Designing a Minibinder for Grifin

The starting design is a 64-residue minibinder that lies against the strands of the mammalian protein Grifin. All structures and outcomes here come from computational prediction rather than measurement, and real binding may differ.

Target sequence: MALQFEAFCAGGLAPGWSLTVQGHADAGEDKFEINFLTDAGDIAFHVKPRFSSATVVGNAFQGGRWGQEEVSSVFPLTLGEPFEVEVSADTEHFHIYAQEQKVLQFPHRHRPLATITRVRVLSDHQLAQVELAKRGLSWGDGGY

Starting design: MEEEEEELRLVFRQVNGKWKLVEAKVKDGIPWTIWYRLVDKNGKTVLRRLVLSDDNELVEEEEQ

Backbone model:
Amino acid sequence: MALQFEAFCAGGLAPGWSLTVQGHADAGEDKFEINFLTDAGDIAFHVKPRFSSATVVGNAFQGGRWGQEEVSSVFPLTLGEPFEVEVSADTEHFHIYAQEQKVLQFPHRHRPLATITRVRVLSDHQLAQVELAKRGLSWGDGGY
Amino acid sequence: MEEEEEELRLVFRQVNGKWKLVEAKVKDGIPWTIWYRLVDKNGKTVLRRLVLSDDNELVEEEEQ
Repeated sequence: MALQFEAFCAGGLAPGWSLTVQGHADAGEDKFEINFLTDAGDIAFHVKPRFSSATVVGNAFQGGRWGQEEVSSVFPLTLGEPFEVEVSADTEHFHIYAQEQKVLQFPHRHRPLATITRVRVLSDHQLAQVELAKRGLSWGDGGY
Repeated sequence: MEEEEEELRLVFRQVNGKWKLVEAKVKDGIPWTIWYRLVDKNGKTVLRRLVLSDDNELVEEEEQ
């Protein structure tokens, strides 16, 4: 499975970050994943749509071990079709949307968030677009 | 009433088999140091650094 996009941000993860990936599911089953990594090389958050089981799986890899999987059966992806996957972070969770539907919510297992400095998109599917964005909160919700 | 404050937005698009940075927006006064790596459909790797200039403009530096 091939790396297609990697970003490093020196300030690390914070609430308000998002990554959106668009592509075409043309390479067969289970050929797409997103990993958020620490400077130490741990995987703070791994997310993988599994076409073979029609599930989206989230996990973390720390201390040489995978933790317990979080599994969602909300699976709006179809082989042979265009897709969009978004991962965003707030203070408590990663949120995963596929085709604009919420499919997974993953509590942060790795803190402080600022130590999560890399994101990798591995895909054998053809990707069309990657968006990396950070939004700040400036009114009303107490996001300070 | 919604107030949306976009601090950073980078958009990478693959056009004719080649990746292009098609949007790089940064809010004034927020320093960013970002590296990215892209692999096109032919396996060619592009590695670049985005740095914030003194004028709060993102500029690319090629690392390969």

Two binder strands pair with the target through backbone hydrogen bonds. Strand 1, from E5 to Q14, runs antiparallel to the target's stretch from G136 back to A128. Along it, binder E4, E7 and R9 form salt bridges with target R135, K134 and E131, while binder L8 and F12 rest on target W17 and F5. Strand 3 follows the target's N-terminal strand, with binder W35, R37 and V39 bonded to the backbone of target F8, E6 and Q4. Binder W19, on strand 2, covers target residues 127 to 130, and binder W32 reaches from a loop to target W17 and K134.

Substitutions always refer to the binder. Each mutant is made from the working design, the best found so far, and is ranked against it.

1. E5G ranks about the same as the working design, which is still the starting sequence. Position 5, early in strand 1, bonds to target G136 through its backbone, and glycine does this just as glutamate does. Neighbouring binder E4 stops resting on target R135, at no evident cost. A residue that contributes through its main chain can often spare its side chain.

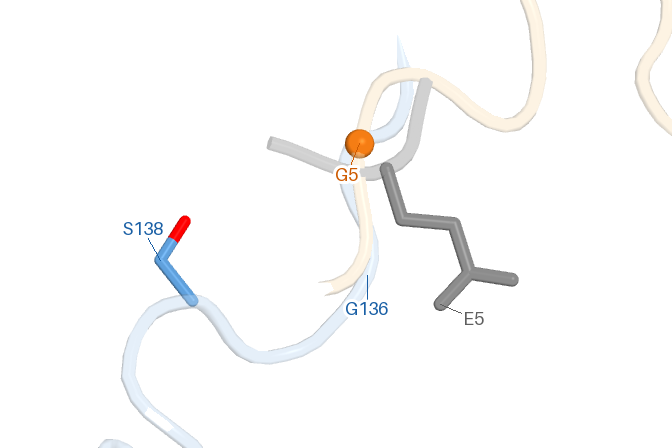
E5G beside target G136 and S138, with the old side chain in gray, the new one in orange and target residues in blue, as in all the close-ups. These views use one predicted model apiece and draw its polar contacts as dashes; the text goes by what most predictions agree on, which may be fewer bonds.

2. L10F+W19H+W35L+V39W ranks worse. Histidine at 19 touches and hydrogen-bonds to target L127 but gives up the tryptophan's coverage of target A128, Q129 and V130. Tryptophan at 39 spreads over target residues 3 to 6, yet loses the backbone bond to target Q4. Binder F10 and L35 keep their predecessors' contacts. The smaller ring at 19 and the weakened strand pairing are both plausible causes, though the four substitutions cannot be separated.

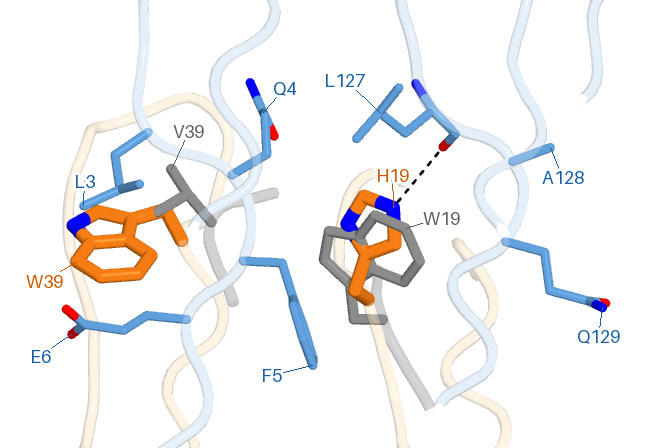
W19H and V39W with target L3 to E6 and L127 to Q129.

3. With E7D+D28P+W35R+S53A, the ranking is essentially unchanged. Aspartate at 7 no longer reaches target G136, but keeps both the backbone bond and the salt bridge to target K134. Arginine at 35 still pairs with and lies against target F8, presumably using its long aliphatic stem in place of the tryptophan ring. Positions 28, in a loop, and 53, on strand 4, have no lasting contact with the target before or after.

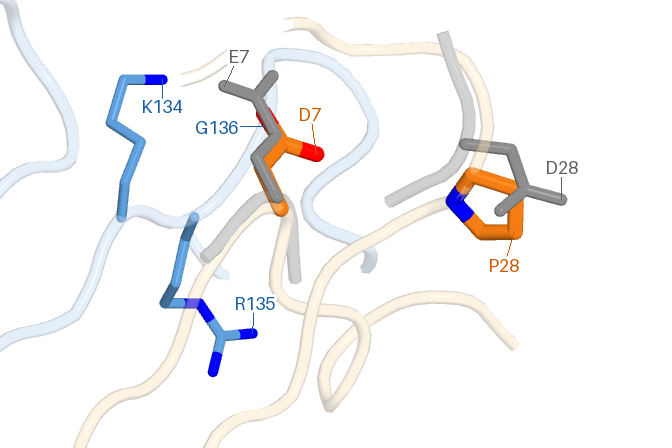
E7D and D28P, shown with target K134, R135 and G136.

4. E3K+L8F+L10F+Y36Q comes out worse. Phenylalanine at 8 adds target L132, A133 and K134 to the leucine's contact with target W17, and glutamine at 36 settles on target F5. Binder K3 only grazes the target, and F10 keeps its backbone bond to target L132. Meanwhile binder W32, L38 and V39 lose contact with target K134, F5 and L3, respectively. The bulkier rings may displace their neighbours, so a residue that touches more of the target need not improve the whole.

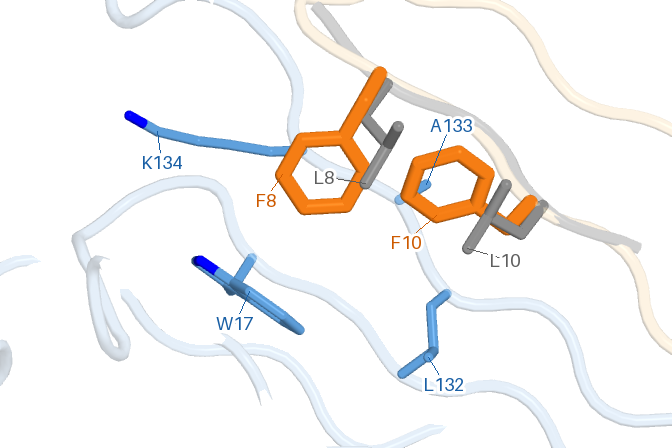
L8F and L10F among target W17, L132, A133 and K134.

5. V39S leaves the ranking where it is. At this end of strand 3, valine lies against target L3 and Q4. Serine gives up the L3 contact, keeps the backbone pairing and adds a hydrogen bond to target Q4. A small polar side chain appears to serve here as well as a small hydrophobic one.

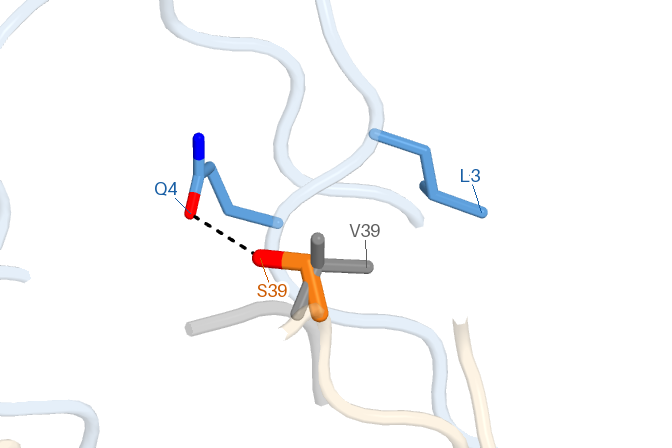
V39S next to target L3 and Q4.

6. I34L makes no appreciable difference to the ranking. Both isomers rest on target C9 at the start of strand 3. They have the same size and much the same hydrophobicity, and the contact seems indifferent to where the side chain branches.

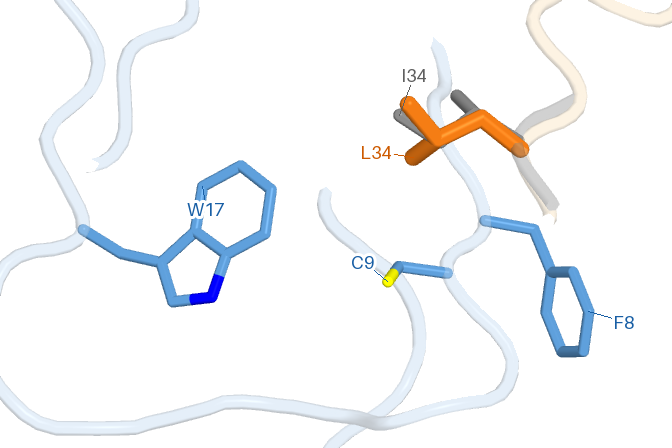
I34L with target F8, C9 and W17.

7. E2D also ranks level with the working design. Glutamate at this position near the binder's N-terminus has no lasting contact, and aspartate merely brushes target S138. The charge is conserved and the site is peripheral, which probably explains the lack of effect.

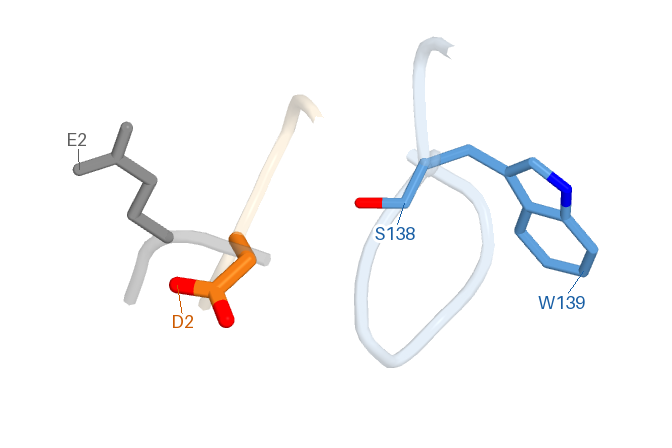
E2D near target S138 and W139.

8. E5D+E6Q+L8V+F12R ranks far worse. Binder D5 retains the backbone bond to target G136, Q6 only skims the surface, and V8 still touches target W17 while adding K134. The conspicuous loss is at position 12, where arginine keeps the backbone bond to target V130 but abandons the phenylalanine's contact with target F5. Binder L38 leaves that ring as well. Placing a charge where two aromatic residues meet is a likely cause, although it is not tested alone.

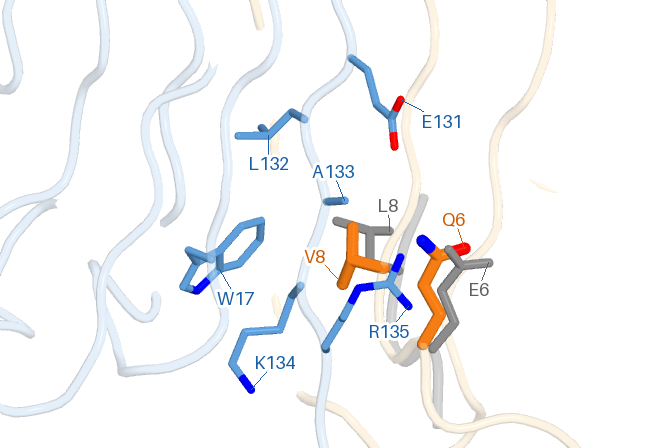
L8V and E6Q with target W17 and E131 to R135.

9. For E5N, the ranking holds steady. Asparagine preserves the backbone bond to target G136, as glycine does in mutant 1. Together, these two single substitutions suggest that position 5 does not need its negative charge.

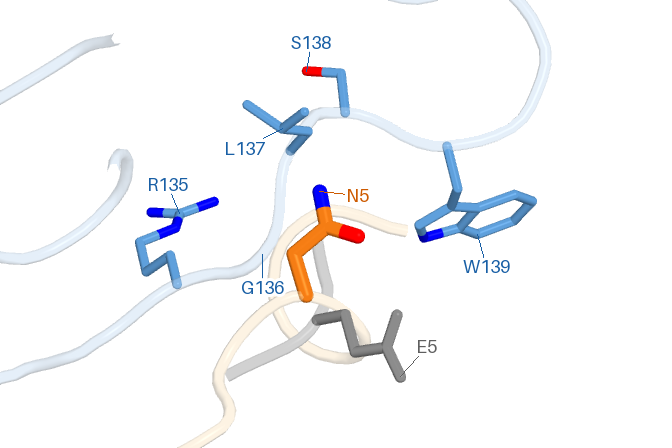
E5N alongside target R135 to W139.

10. L38T ranks better and becomes the working design. Leucine at this strand 3 position rests on target F5, whereas threonine makes no lasting target contact. The gains appear elsewhere: binder Q14 hydrogen-bonds to target Q4, binder W19 bonds to that residue's backbone, and binder R13 lies against target Q129. Binder V11 loses contact with target E131, and V39 no longer rests on target L3 and Q4. The smaller side chain may let the target's N-terminal strand settle closer to Q14 and W19, and threonine's branched shape is generally well suited to a strand.

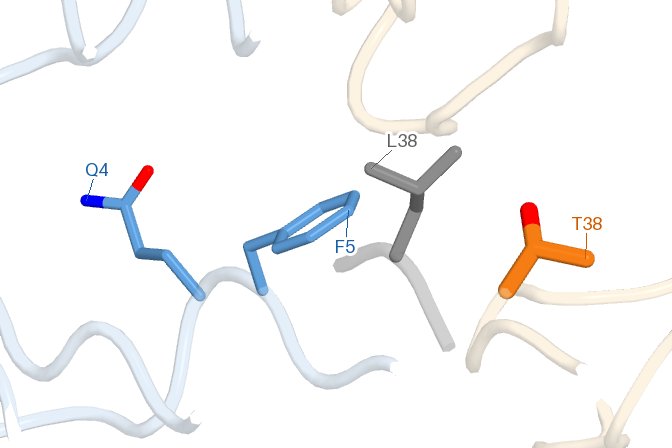
L38T with target Q4 and F5.

11. E7Y+L8A+T33Y+I34T ranks on a par with the new working design. Tyrosine at 7 forfeits the salt bridge to target K134 but keeps the other contacts, and even alanine at 8 touches target W17. Tyrosine at loop position 33 trades the backbone bond to target A10 for broad contact with target A7, F8, C9, W17 and L132. Threonine at 34 leaves target C9 and pairs with the backbone of target F8. The new bonds to target Q4 disappear. Gains and losses may cancel, and the mutant is not kept.

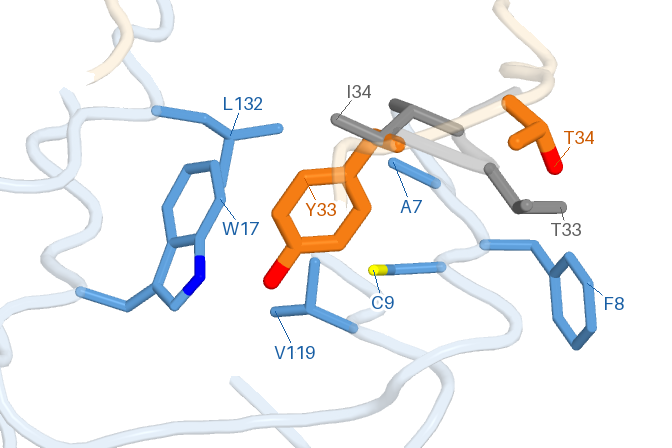
T33Y and I34T with target A7, F8, C9, W17, V119 and L132, the old binder laid onto the new pose.

12. E5W+F12Q+R13Q+L47E ranks far worse. Tryptophan at 5 loses the backbone bond to target G136, and binder Q14 loses its bonds to target Q4 and L127, so strand 1 is loosened at both ends. The glutamines at 12 and 13 keep their predecessors' contacts, and position 47 on strand 4 remains off the interface. Although Q12 still touches target F5, an amide is a poor substitute for a hydrophobic ring. As in mutant 8, a polar residue at 12 accompanies a large drop, without being proved its cause.

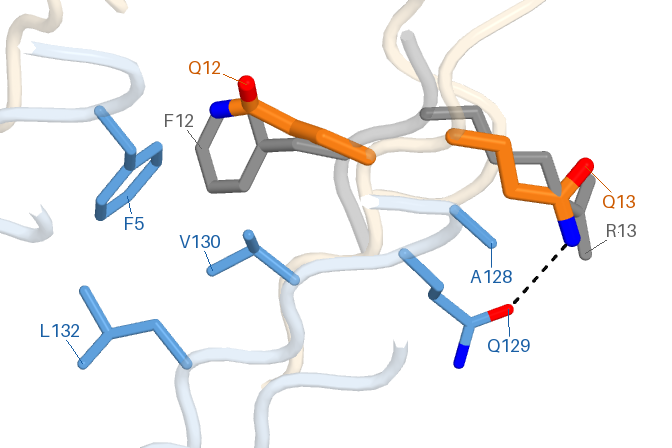
F12Q and R13Q with target F5, A128, Q129, V130 and L132.

13. The ranking is again far worse for E6R+R13Q+R37Q+L47F. Reversing the charge at binder position 6 exchanges a salt bridge with target R135 for one with target E131. Binder Q13 keeps its hold on target Q129, and F47 reaches target L3. Glutamine at 37 loses the salt bridge and backbone bond to target E6 and pairs with target Q4 instead, which suggests that strand 3 has slipped out of register. Binder Q14 loses its bond to target Q4, and W19 no longer rests on target Q4 and F5.

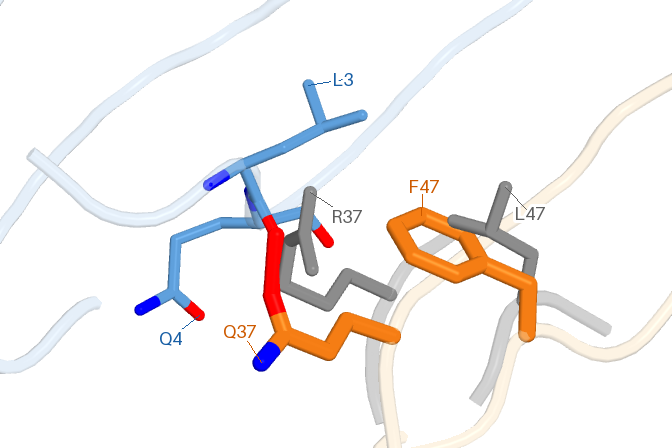
R37Q and L47F with target L3 and Q4, the old binder laid onto the new pose.

14. E4D+L8I+Q14H+R37K ranks worse, conservative though it looks. The shorter aspartate at 4 falls away from target R135, and histidine at 14 loses the hydrogen bond to target Q4. Lysine at 37 keeps the arginine's charge but neither its salt bridge nor its backbone bond to target E6, and only grazes target L3. Isoleucine at 8 behaves like leucine. The losses probably add up, showing that similar chemistry does not ensure similar contacts.

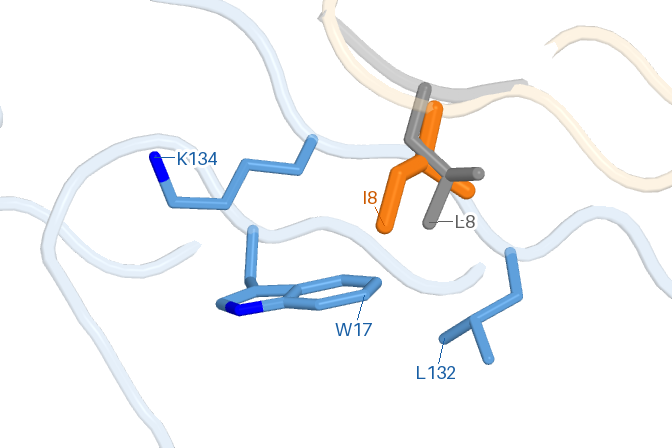
L8I with target W17, L132 and K134.

15. W32M on its own ranks worse. The loop tryptophan lies against both target W17 and K134, while methionine retains only W17. A broad, flat ring can span an aromatic neighbour and a lysine side chain together, and the narrow, flexible methionine apparently cannot. Here the cost can be assigned to a single substitution.

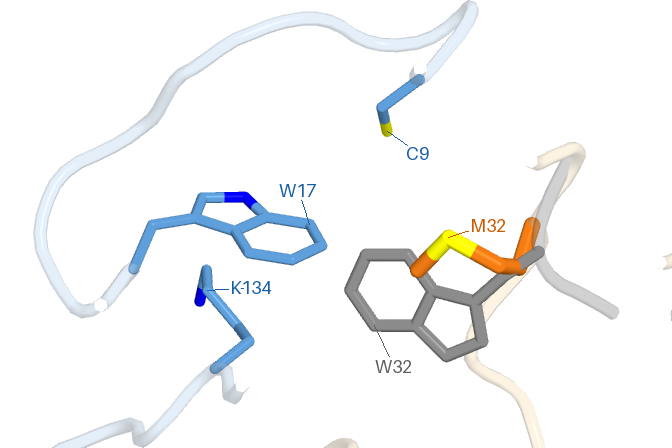
W32M with target C9, W17 and K134.

16. E7D+V11I+N16D+R37M ranks better, and all four substitutions enter the working design. Binder D7 keeps the salt bridge to target K134, I11 rests on target Q129 as valine does, and D16 sits in a loop without lasting target contact. Methionine at 37 gives up the salt bridge to target E6 but preserves the backbone bond and lies along target L3, Q4, F5 and E6. Binder Y36 now meets target F5, and L47 meets target E6. This wider packing may outweigh the lost charge pair, though methionine cannot be given sole credit.

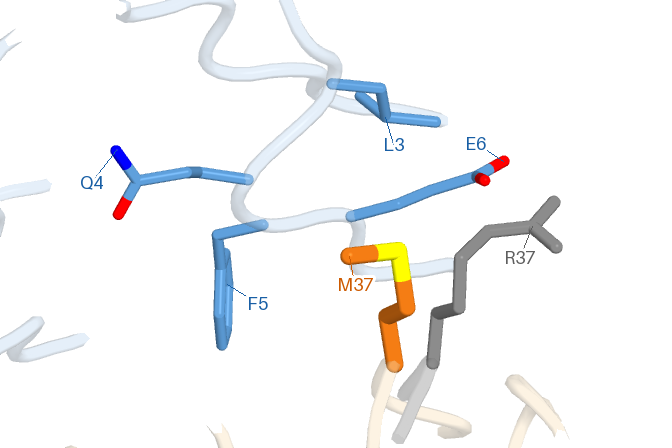
R37M along target L3, Q4, F5 and E6.

17. E5D+Q14F+M37R+K41E ranks far worse. Arginine at 37 restores the salt bridge to target E6 but loses contact with target Q4 and F5, and binder L47 leaves target E6. Phenylalanine at 14 rests on target Q126 and A128 and keeps its backbone pairing, but cannot form the glutamine's hydrogen bonds to target Q4 and L127. Binder D5 still bonds to target G136, and loop position 41 stays off the interface. Since arginine at 37 serves in earlier working designs, the lost bonds at 14 may account for much of the drop.

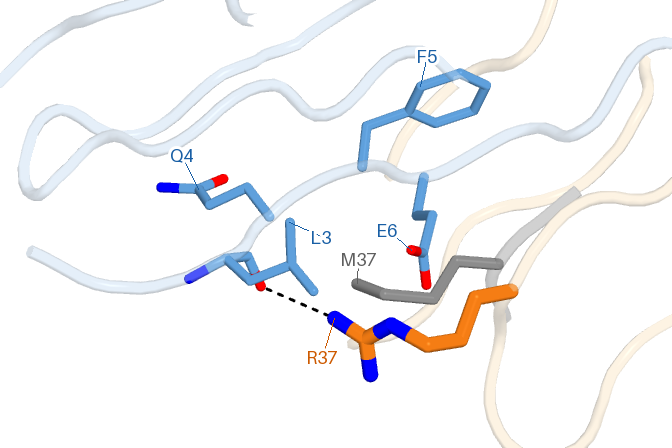
M37R along target L3, Q4, F5 and E6.

The best design overall is mutant 16, which carries E7D+V11I+N16D+R37M+L38T. It ranks far better than the starting design, and its interface is predicted with confidence.

Final design: MEEEEEDLRLIFRQVDGKWKLVEAKVKDGIPWTIWYMTVDKNGKTVLRRLVLSDDNELVEEEEQ

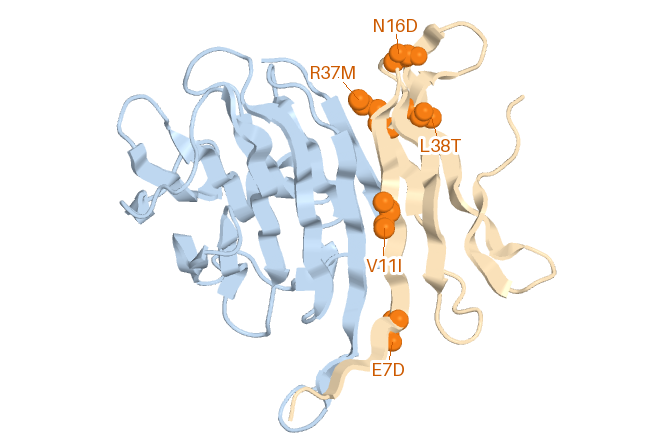
The whole final complex, with the target in pale blue, the binder in pale orange and the side chains that differ from the start as orange spheres.

For Grifin, the predictions favor a binder that pairs in register with both target strands, residues 128 to 136 through strand 1 and the N-terminal strand through strand 3. The clearest side-chain preferences are a broad aromatic at binder position 32, spanning target W17 and K134, and threonine rather than leucine at 38. Evidence from combined substitutions also favors phenylalanine at 12 against target F5, tryptophan at 19 over target residues 127 to 130, glutamine at 14 bonding to target Q4 and L127, and methionine at 37 along target residues 3 to 6. The best design keeps acids at 4 and 7 facing target R135 and K134, and arginine at 9 facing target E131, although the salt bridge at 7 appears dispensable. Positions 2, 5, 34 and 39 accept modest changes.

The predictions argue against methionine at 32 and, less directly, against polar residues at 12, rings at 14, phenylalanine at 10, glutamine at 13, and lysine or glutamine at 37. Large side chains at 5 and 39 also call for caution, because tryptophan at either position comes with the loss of a backbone bond to the target.